Target, the CcgAII protein from Betaproteobacteria: MNVEHEGFQESRWGDMCVSMAAEATRRCAQSYDLYVQMFSELVDLKVGGLPADIRARAIARAERWDYLSAEGRAKVQQELADGGYCSHGLDRACCPVGCGDQ

Starting nanobody binder, numbered sequentially like the target: QVQLQESGGGLVQPGGSLRLSCAASGRTFNLGVMGWFRQAPGKGREFVASIGAYSGYTDYTDSVKGRFTISRDNAKNTMYLQMNNLKPEDTATYYCARGSFPPEEITEEDVDHWGQGTQVTVSS

Co-folded model of the target and the binder:
């Protein structure tokens, strides 16, 4: 379901965010940082064609599910690399999906 | 394995302030959604406040809005609850809590790690 011009409905967008968060949770292999990346990418796809004011409203609502902009996600990945963590935000030796093998 | 340790509780007069801290340790860069719950004698554990890991989104139960402020310092793996204008009904054991993923609304069922609790008593 896409968010429409002039017809932006907070309730429908909230339901979509719940669905996108559930999908990201199923796919993130219990990595919170991968969850944030996947959820935020799903949001970006849904809002990418919206007028700026409607897109801003949709993104502000999505922050309830810890949305992070593409720029913010890139900064987090740099901080992870600088700190010796895997891209999933875990100590490489303790990553439940074996990120130490990547 | 995440370990949570609260501190900062105590006895305070009505109208006073306390700052609770929750220090976390573990092998993860980011602890996910964190929050505070409290339990008064004879009552169930109730939600107080929560904070997202990156967006800065916060949520509060109605009875503490405008008086309590949740914050976090991810570099220190520490979460805080600044409690101002404390009232006798705020008397409770306060628990630090961690959830793995943000729900639309956080509940006890969303919590996967609890601290041991710190007592806050508001009395003359």

All structures and effects described here were predicted, and none rests on a binding measurement.

## Mutant 1: S100R

In CDR3 of the starting design, the first template, S100 only grazed target Y32. Replacing it with arginine had an essentially neutral predicted effect, and the template was kept. R100 brushed target Q30 and Y32, apparently without finding a useful partner for its charge.

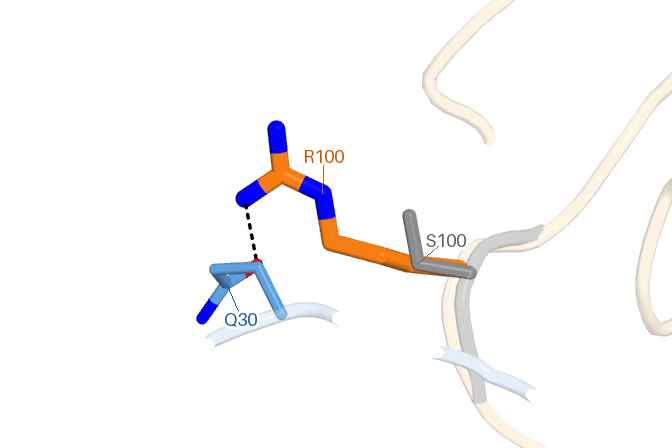
S100R near target Q30, with the old side chain in gray, the new one in orange and target residues in blue. In every panel, a dashed line is a polar contact in that particular model; the text counts only contacts that most of the models share.

## Mutant 2: F29E/A53R/S100P

Binder F29 (CDR1) lay against target L80, Y85 and G89, with a backbone hydrogen bond to G89. A53 (CDR2) touched target Y32 and bonded through its backbone to D66, while S100 grazed Y32.

Together the changes had a positive predicted effect, and this mutant became the template. E29 contacted target Y85, G89 and L90 but lacked the backbone bond, R53 kept the alanine's contacts, and P100 made no lasting contact. Binder N30 gained hydrogen bonds to the backbone of target Q30 and Y32, while binder R27 and T28 lost contacts with C94 and G89, respectively. CDR1 seemed to have shifted its hold, but this comparison could not assign the gain to any one change.

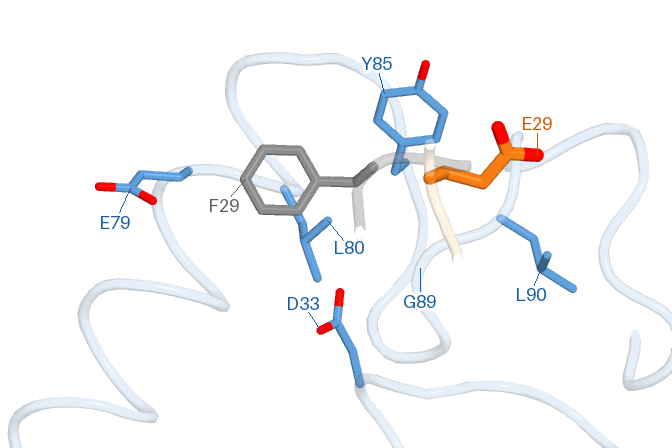
F29E with target D33, E79, L80, Y85, G89 and L90.

## Mutant 3: R53G

Binder R53 rested against target Y32 and made a backbone hydrogen bond to D66. With glycine here, the predicted effect was strongly negative. G53 bonded through its backbone to both residues, but the side-chain packing against Y32 was gone. That loss, with glycine's added flexibility, probably left CDR2 less firmly seated.

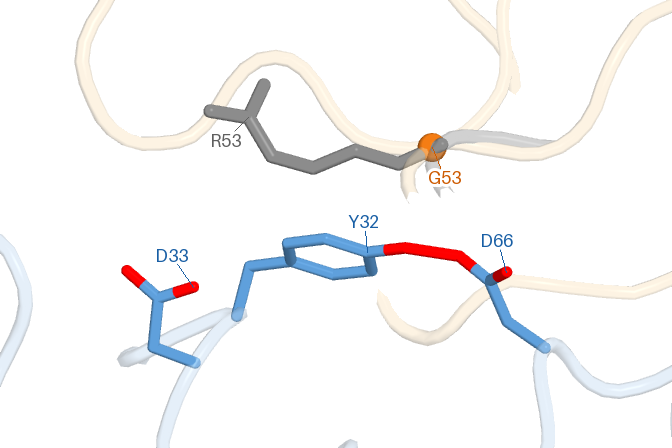
R53G with target Y32, D33 and D66.

## Mutant 4: G99L

G99, in CDR3, had no persistent contact with the target. The predicted effect of leucine was positive, and the change was carried into the template. L99 also stayed clear of the target, but binder P102 now contacted target W65 and binder E104 reached V18, while N30 and F101 of the binder lost some packing around target S31. Leucine may have acted indirectly, by restraining CDR3 in a suitable shape.

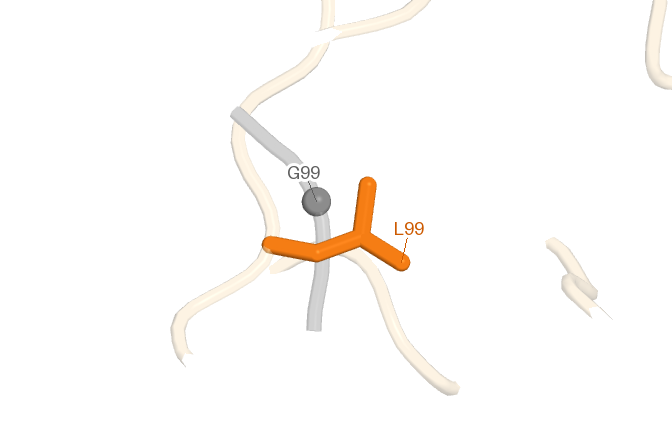
G99L, with no target residue close enough to be drawn.

## Mutant 5: Y57P

In CDR2, Y57 lay against the helical target residues E63 and R64 and hydrogen-bonded to R64. Proline produced a large negative predicted effect. Only packing with R64 survived, and nearby binder S55 lost its side-chain bonds to target E63 and D66, bonding to the Y67 backbone instead. Proline's constrained backbone likely distorted the loop, adding to the cost of losing the aromatic ring.

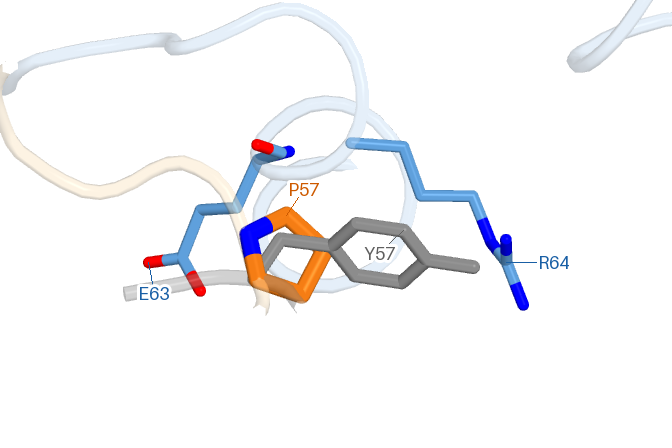
Y57P with target E63 and R64.

## Mutant 6: S55F

The hydroxyl of binder S55 (CDR2) hydrogen-bonded to target D66 and the E63 backbone, and its own backbone also bonded to D66. For phenylalanine the predicted effect was negative. F55 still touched E63 and kept the backbone bond, but both hydroxyl bonds disappeared, and binder Y54 lost target V36. A bulky nonpolar ring appeared to be a poor substitute for a small hydrogen-bond donor at this acidic site.

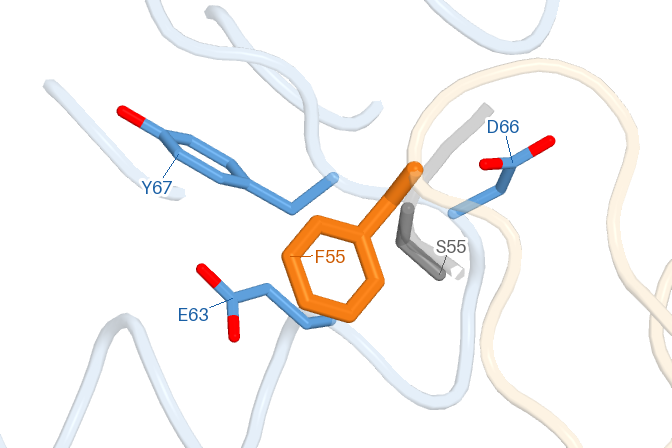
S55F with target E63, D66 and Y67.

## Mutant 7: R53A

This change returned binder R53, which touched target Y32 and bonded to D66, to the starting alanine. It had a negative predicted effect. A53 retained both interactions, so the contacts did not explain the drop. The comparison did show that arginine was preferred in this template, perhaps because its positive charge complemented the nearby target D33 and D66.

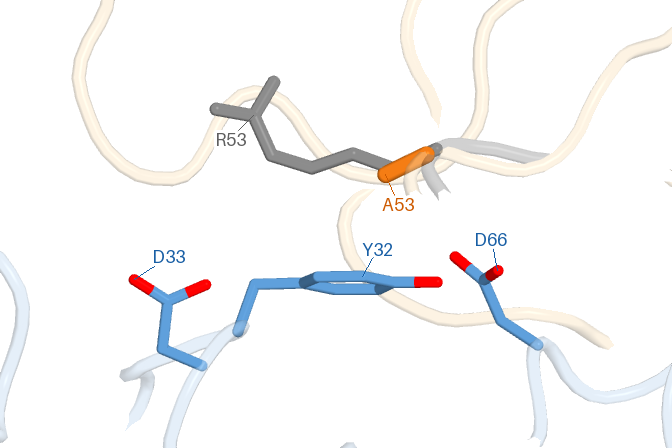
R53A with target Y32, D33 and D66.

## Mutant 8: Y57V

Valine replaced binder Y57, which covered target E63 and R64 and hydrogen-bonded to the latter. The predicted effect was negative, though milder than with proline. V57 touched both residues but made no hydrogen bond. It presumably preserved the loop's shape while lacking tyrosine's broad surface and polar tip.

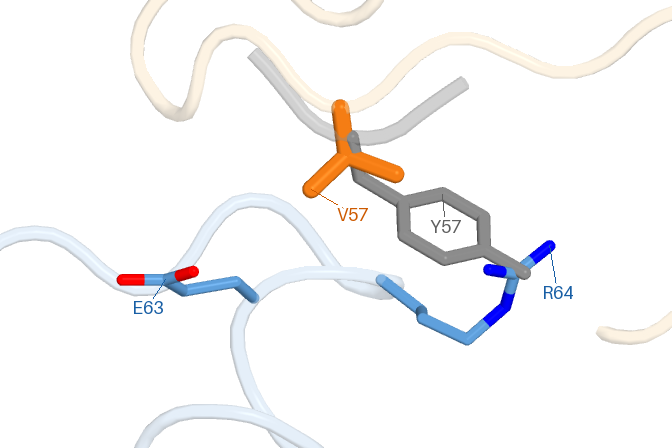
Y57V with target E63 and R64.

## Mutant 9: F101G

Binder F101, in CDR3, nestled among target T25, C28, Q30, Y32 and Y35. Removing its side chain was strongly negative in the prediction. G101 held none of these contacts, and neighboring binder P102 lost target Y32. The phenyl ring evidently served as an anchor in a largely hydrophobic, aromatic patch that glycine could not fill.

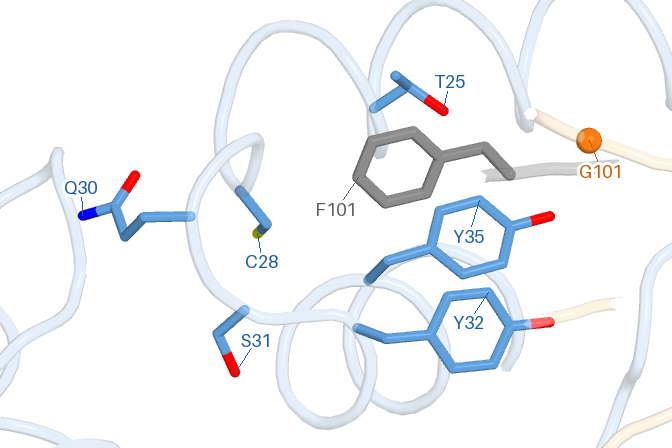
F101G with target T25, C28, Q30, S31, Y32 and Y35.

## Mutant 10: R53H

Histidine was placed at binder position 53, where arginine met target Y32 and bonded to D66. A negative predicted effect followed. H53 kept both interactions, although binder N30 lost its bond to the target Q30 backbone and gained packing with Y32. Like alanine and glycine, the mostly uncharged histidine lacked arginine's reach and full positive charge, which may explain why it fell short.

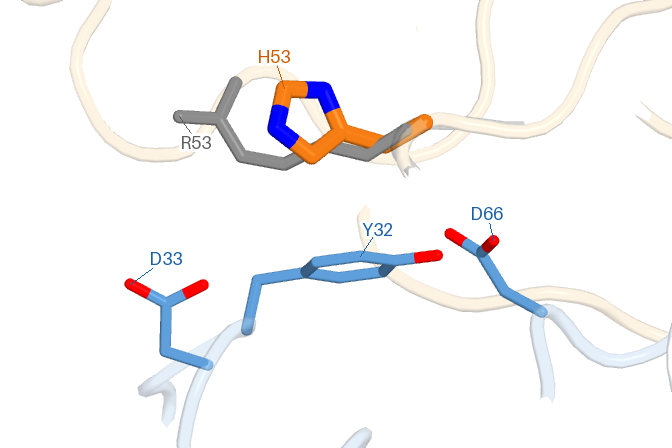
R53H with target Y32, D33 and D66.

## Mutant 11: G52D

Binder G52, in CDR2, made only glancing contact with target D66. Aspartate gave a strongly negative predicted effect. The mutant could not be placed reliably on the target, so no new contacts could be assigned. Repulsion between the added carboxylate and D66 was a plausible cause.

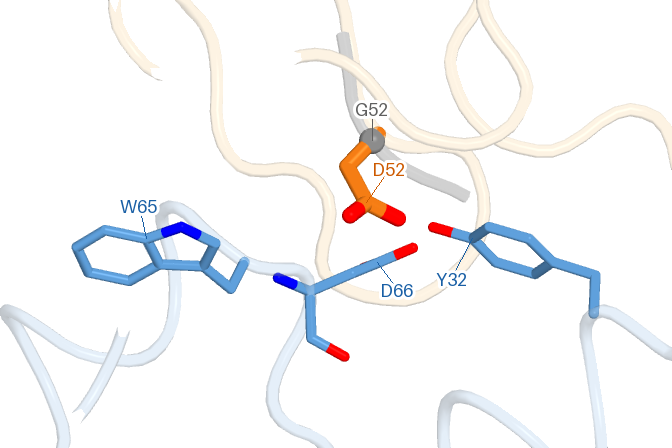
G52D laid onto the template's pose, with target Y32, W65 and D66.

## Mutant 12: R53T/S55D/Y57R

These CDR2 changes replaced R53, which lay against target Y32; S55, bonded to target E63 and D66; and Y57, which covered target E63 and R64. Their combined predicted effect was strongly negative, and the binding pose became uncertain. In the template's pose, D55 would face acidic residues and R57 would approach target R64. Like-charge repulsion was therefore possible, but no change was tested alone.

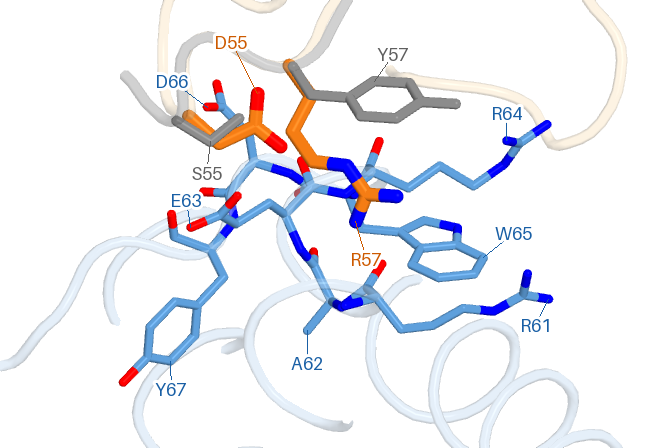
S55D and Y57R laid onto the template's pose, with target R61 through Y67.

## Mutant 13: Y54H

Binder Y54 (CDR2) contacted target D33, V36, L68 and V76, hydrogen-bonding to D33 and, through its backbone, to D66. With histidine, the predicted effect was negative. H54 preserved the hydrogen bonds and still met V36 and L68, but lost packing with D33 and V76. The smaller, more polar ring probably filled this hydrophobic recess less completely.

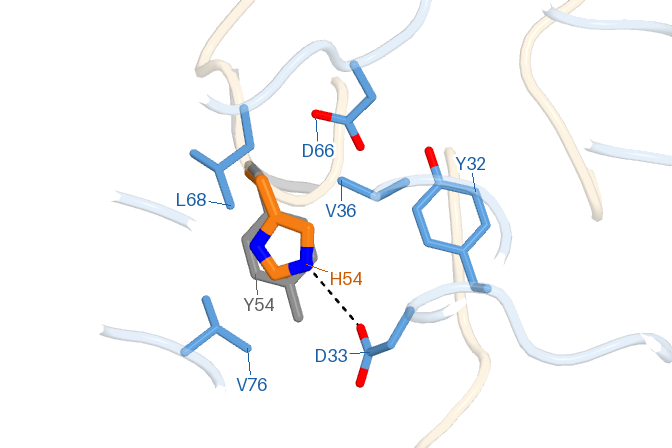
Y54H with target Y32, D33, V36, D66, L68 and V76.

## Mutant 14: S55Y

Tyrosine replaced binder S55, the hydrogen-bond partner of target E63 and D66. This change carried a large negative predicted effect. Y55 gave up those contacts, lying instead against target Y67 and L68 and bonding to S69. Binder R53 gained a salt bridge with target D33, while binder Y54 lost its packing there. As with phenylalanine, the ring seemed too large for serine's niche, and the new interactions did not compensate.

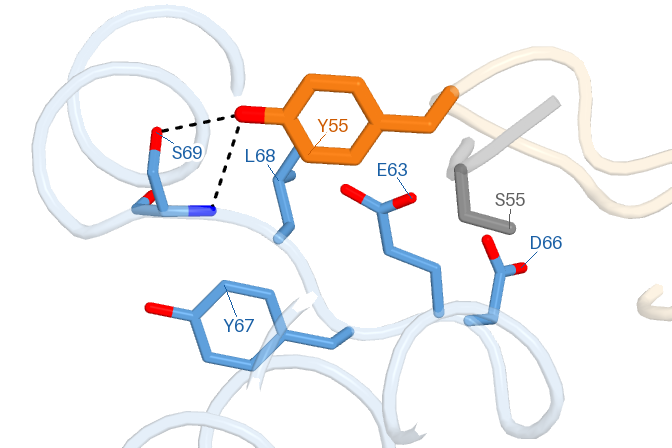
S55Y with target E63, D66, Y67, L68 and S69.

## Mutant 15: G32M/G52K/S55K

Binder G32 (CDR1) lightly touched target Y32, binder G52 grazed target D66, and binder S55 bonded to target E63 and D66. The predicted effect of changing all three was strongly negative, and no dependable pose emerged. Although lysines might be expected to suit an acidic surface, crowding or loss of the serine's bonds may have outweighed any attraction. The individual contributions remained unresolved.

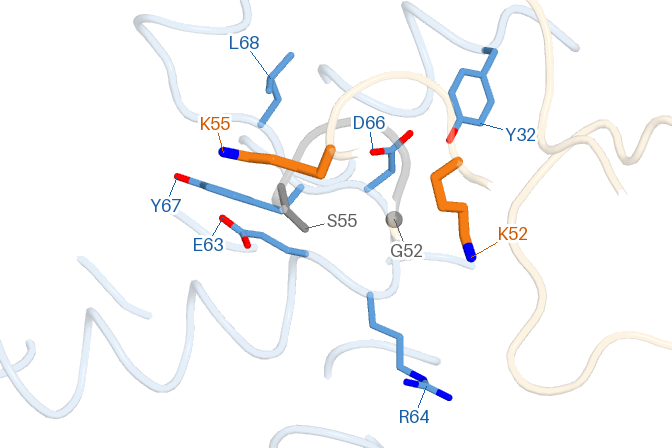
S55K and G52K with target Y32, E63, R64, D66, Y67 and L68.

## Mutant 16: G52M

Methionine replaced binder G52, which had scarcely reached target D66. The predicted effect was positive, and this mutant became the template. M52 made steady contact with D66, and binder Y54 regained packing against target Y32. The position evidently had room for a side chain, and flexible, neutral methionine could add contact without the repulsion suspected for aspartate.

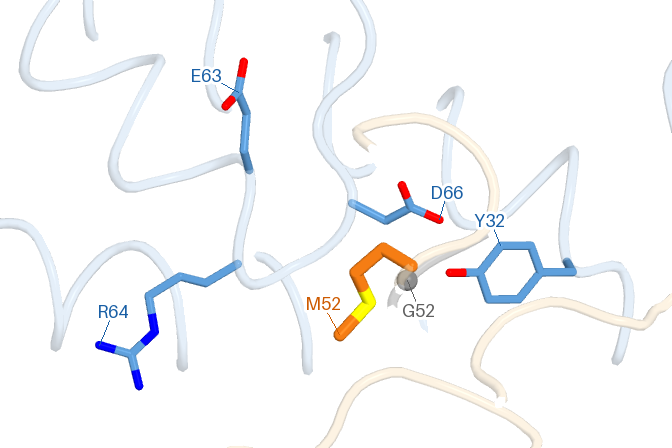
G52M with target Y32, E63, R64 and D66.

## Mutant 17: E29S/M52G/R53G

By this stage binder E29 had no lasting target contact, while M52 rested against target D66 and R53 against target Y32. In combination, these changes had a strongly negative predicted effect, and the template was retained.

S29 bonded to target D33 and G89 and touched Y85, and binder R27 and T28 recovered bonds to target D91 and G89. However, the glycines gave up the packing at positions 52 and 53, binder N30 lost its bonds to target Q30 and Y32, and binder V33 lost Y32. Glycine had already fared worse than the template's residue at each position separately, so these changes probably drove the decline. The effect of E29S alone was unknown.

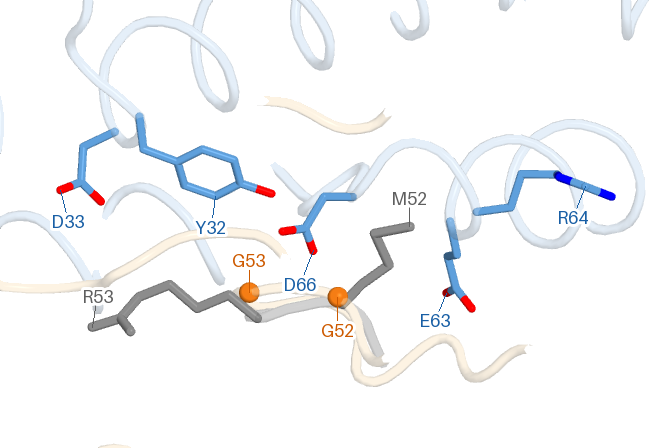
R53G and M52G with target Y32, D33, E63, R64 and D66.

## Final design and target preferences

The best design was mutant 16, carrying F29E/G52M/A53R/G99L/S100P relative to the start. It was predicted to be a large improvement on the starting nanobody, with a confidently modelled interface.

Final sequence: QVQLQESGGGLVQPGGSLRLSCAASGRTENLGVMGWFRQAPGKGREFVASIMRYSGYTDYTDSVKGRFTISRDNAKNTMYLQMNNLKPEDTATYYCARLPFPPEEITEEDVDHWGQGTQVTVSS

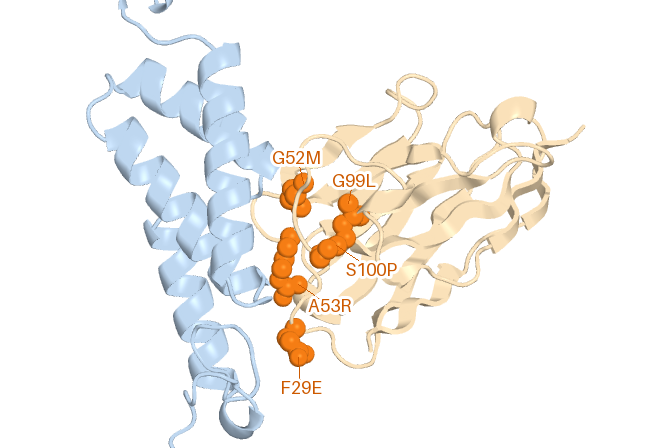
The final complex, with the target in pale blue, the binder in pale orange and side chains that differ from the start as orange spheres.

The predictions favored a binder centered on target Y32 and the E63 to D66 stretch. In CDR2, they favored a neutral, flexible methionine at 52 against target D66, arginine at 53 beside Y32, and tyrosine at 54 to bond with D33 and reach V36, L68 and V76. Position 55 suited a small hydroxyl side chain bonding to E63 and D66, and position 57 a tyrosine across E63 and R64.

In CDR3, the preference was for an aromatic anchor, F101, in the target patch around T25, C28, Y32 and Y35, with leucine rather than glycine at 99 as likely loop support. Binder P102 against target W65 and binder N30 bonded to the target Q30 and Y32 backbone also featured in the interface, though neither was varied.

The predictions disfavored acidic side chains facing target D66, bulky rings at binder position 55, proline at 57, smaller residues at 53, 54 and 57, and especially glycine at 53 or 101. New contacts elsewhere did not make up for disrupting this core.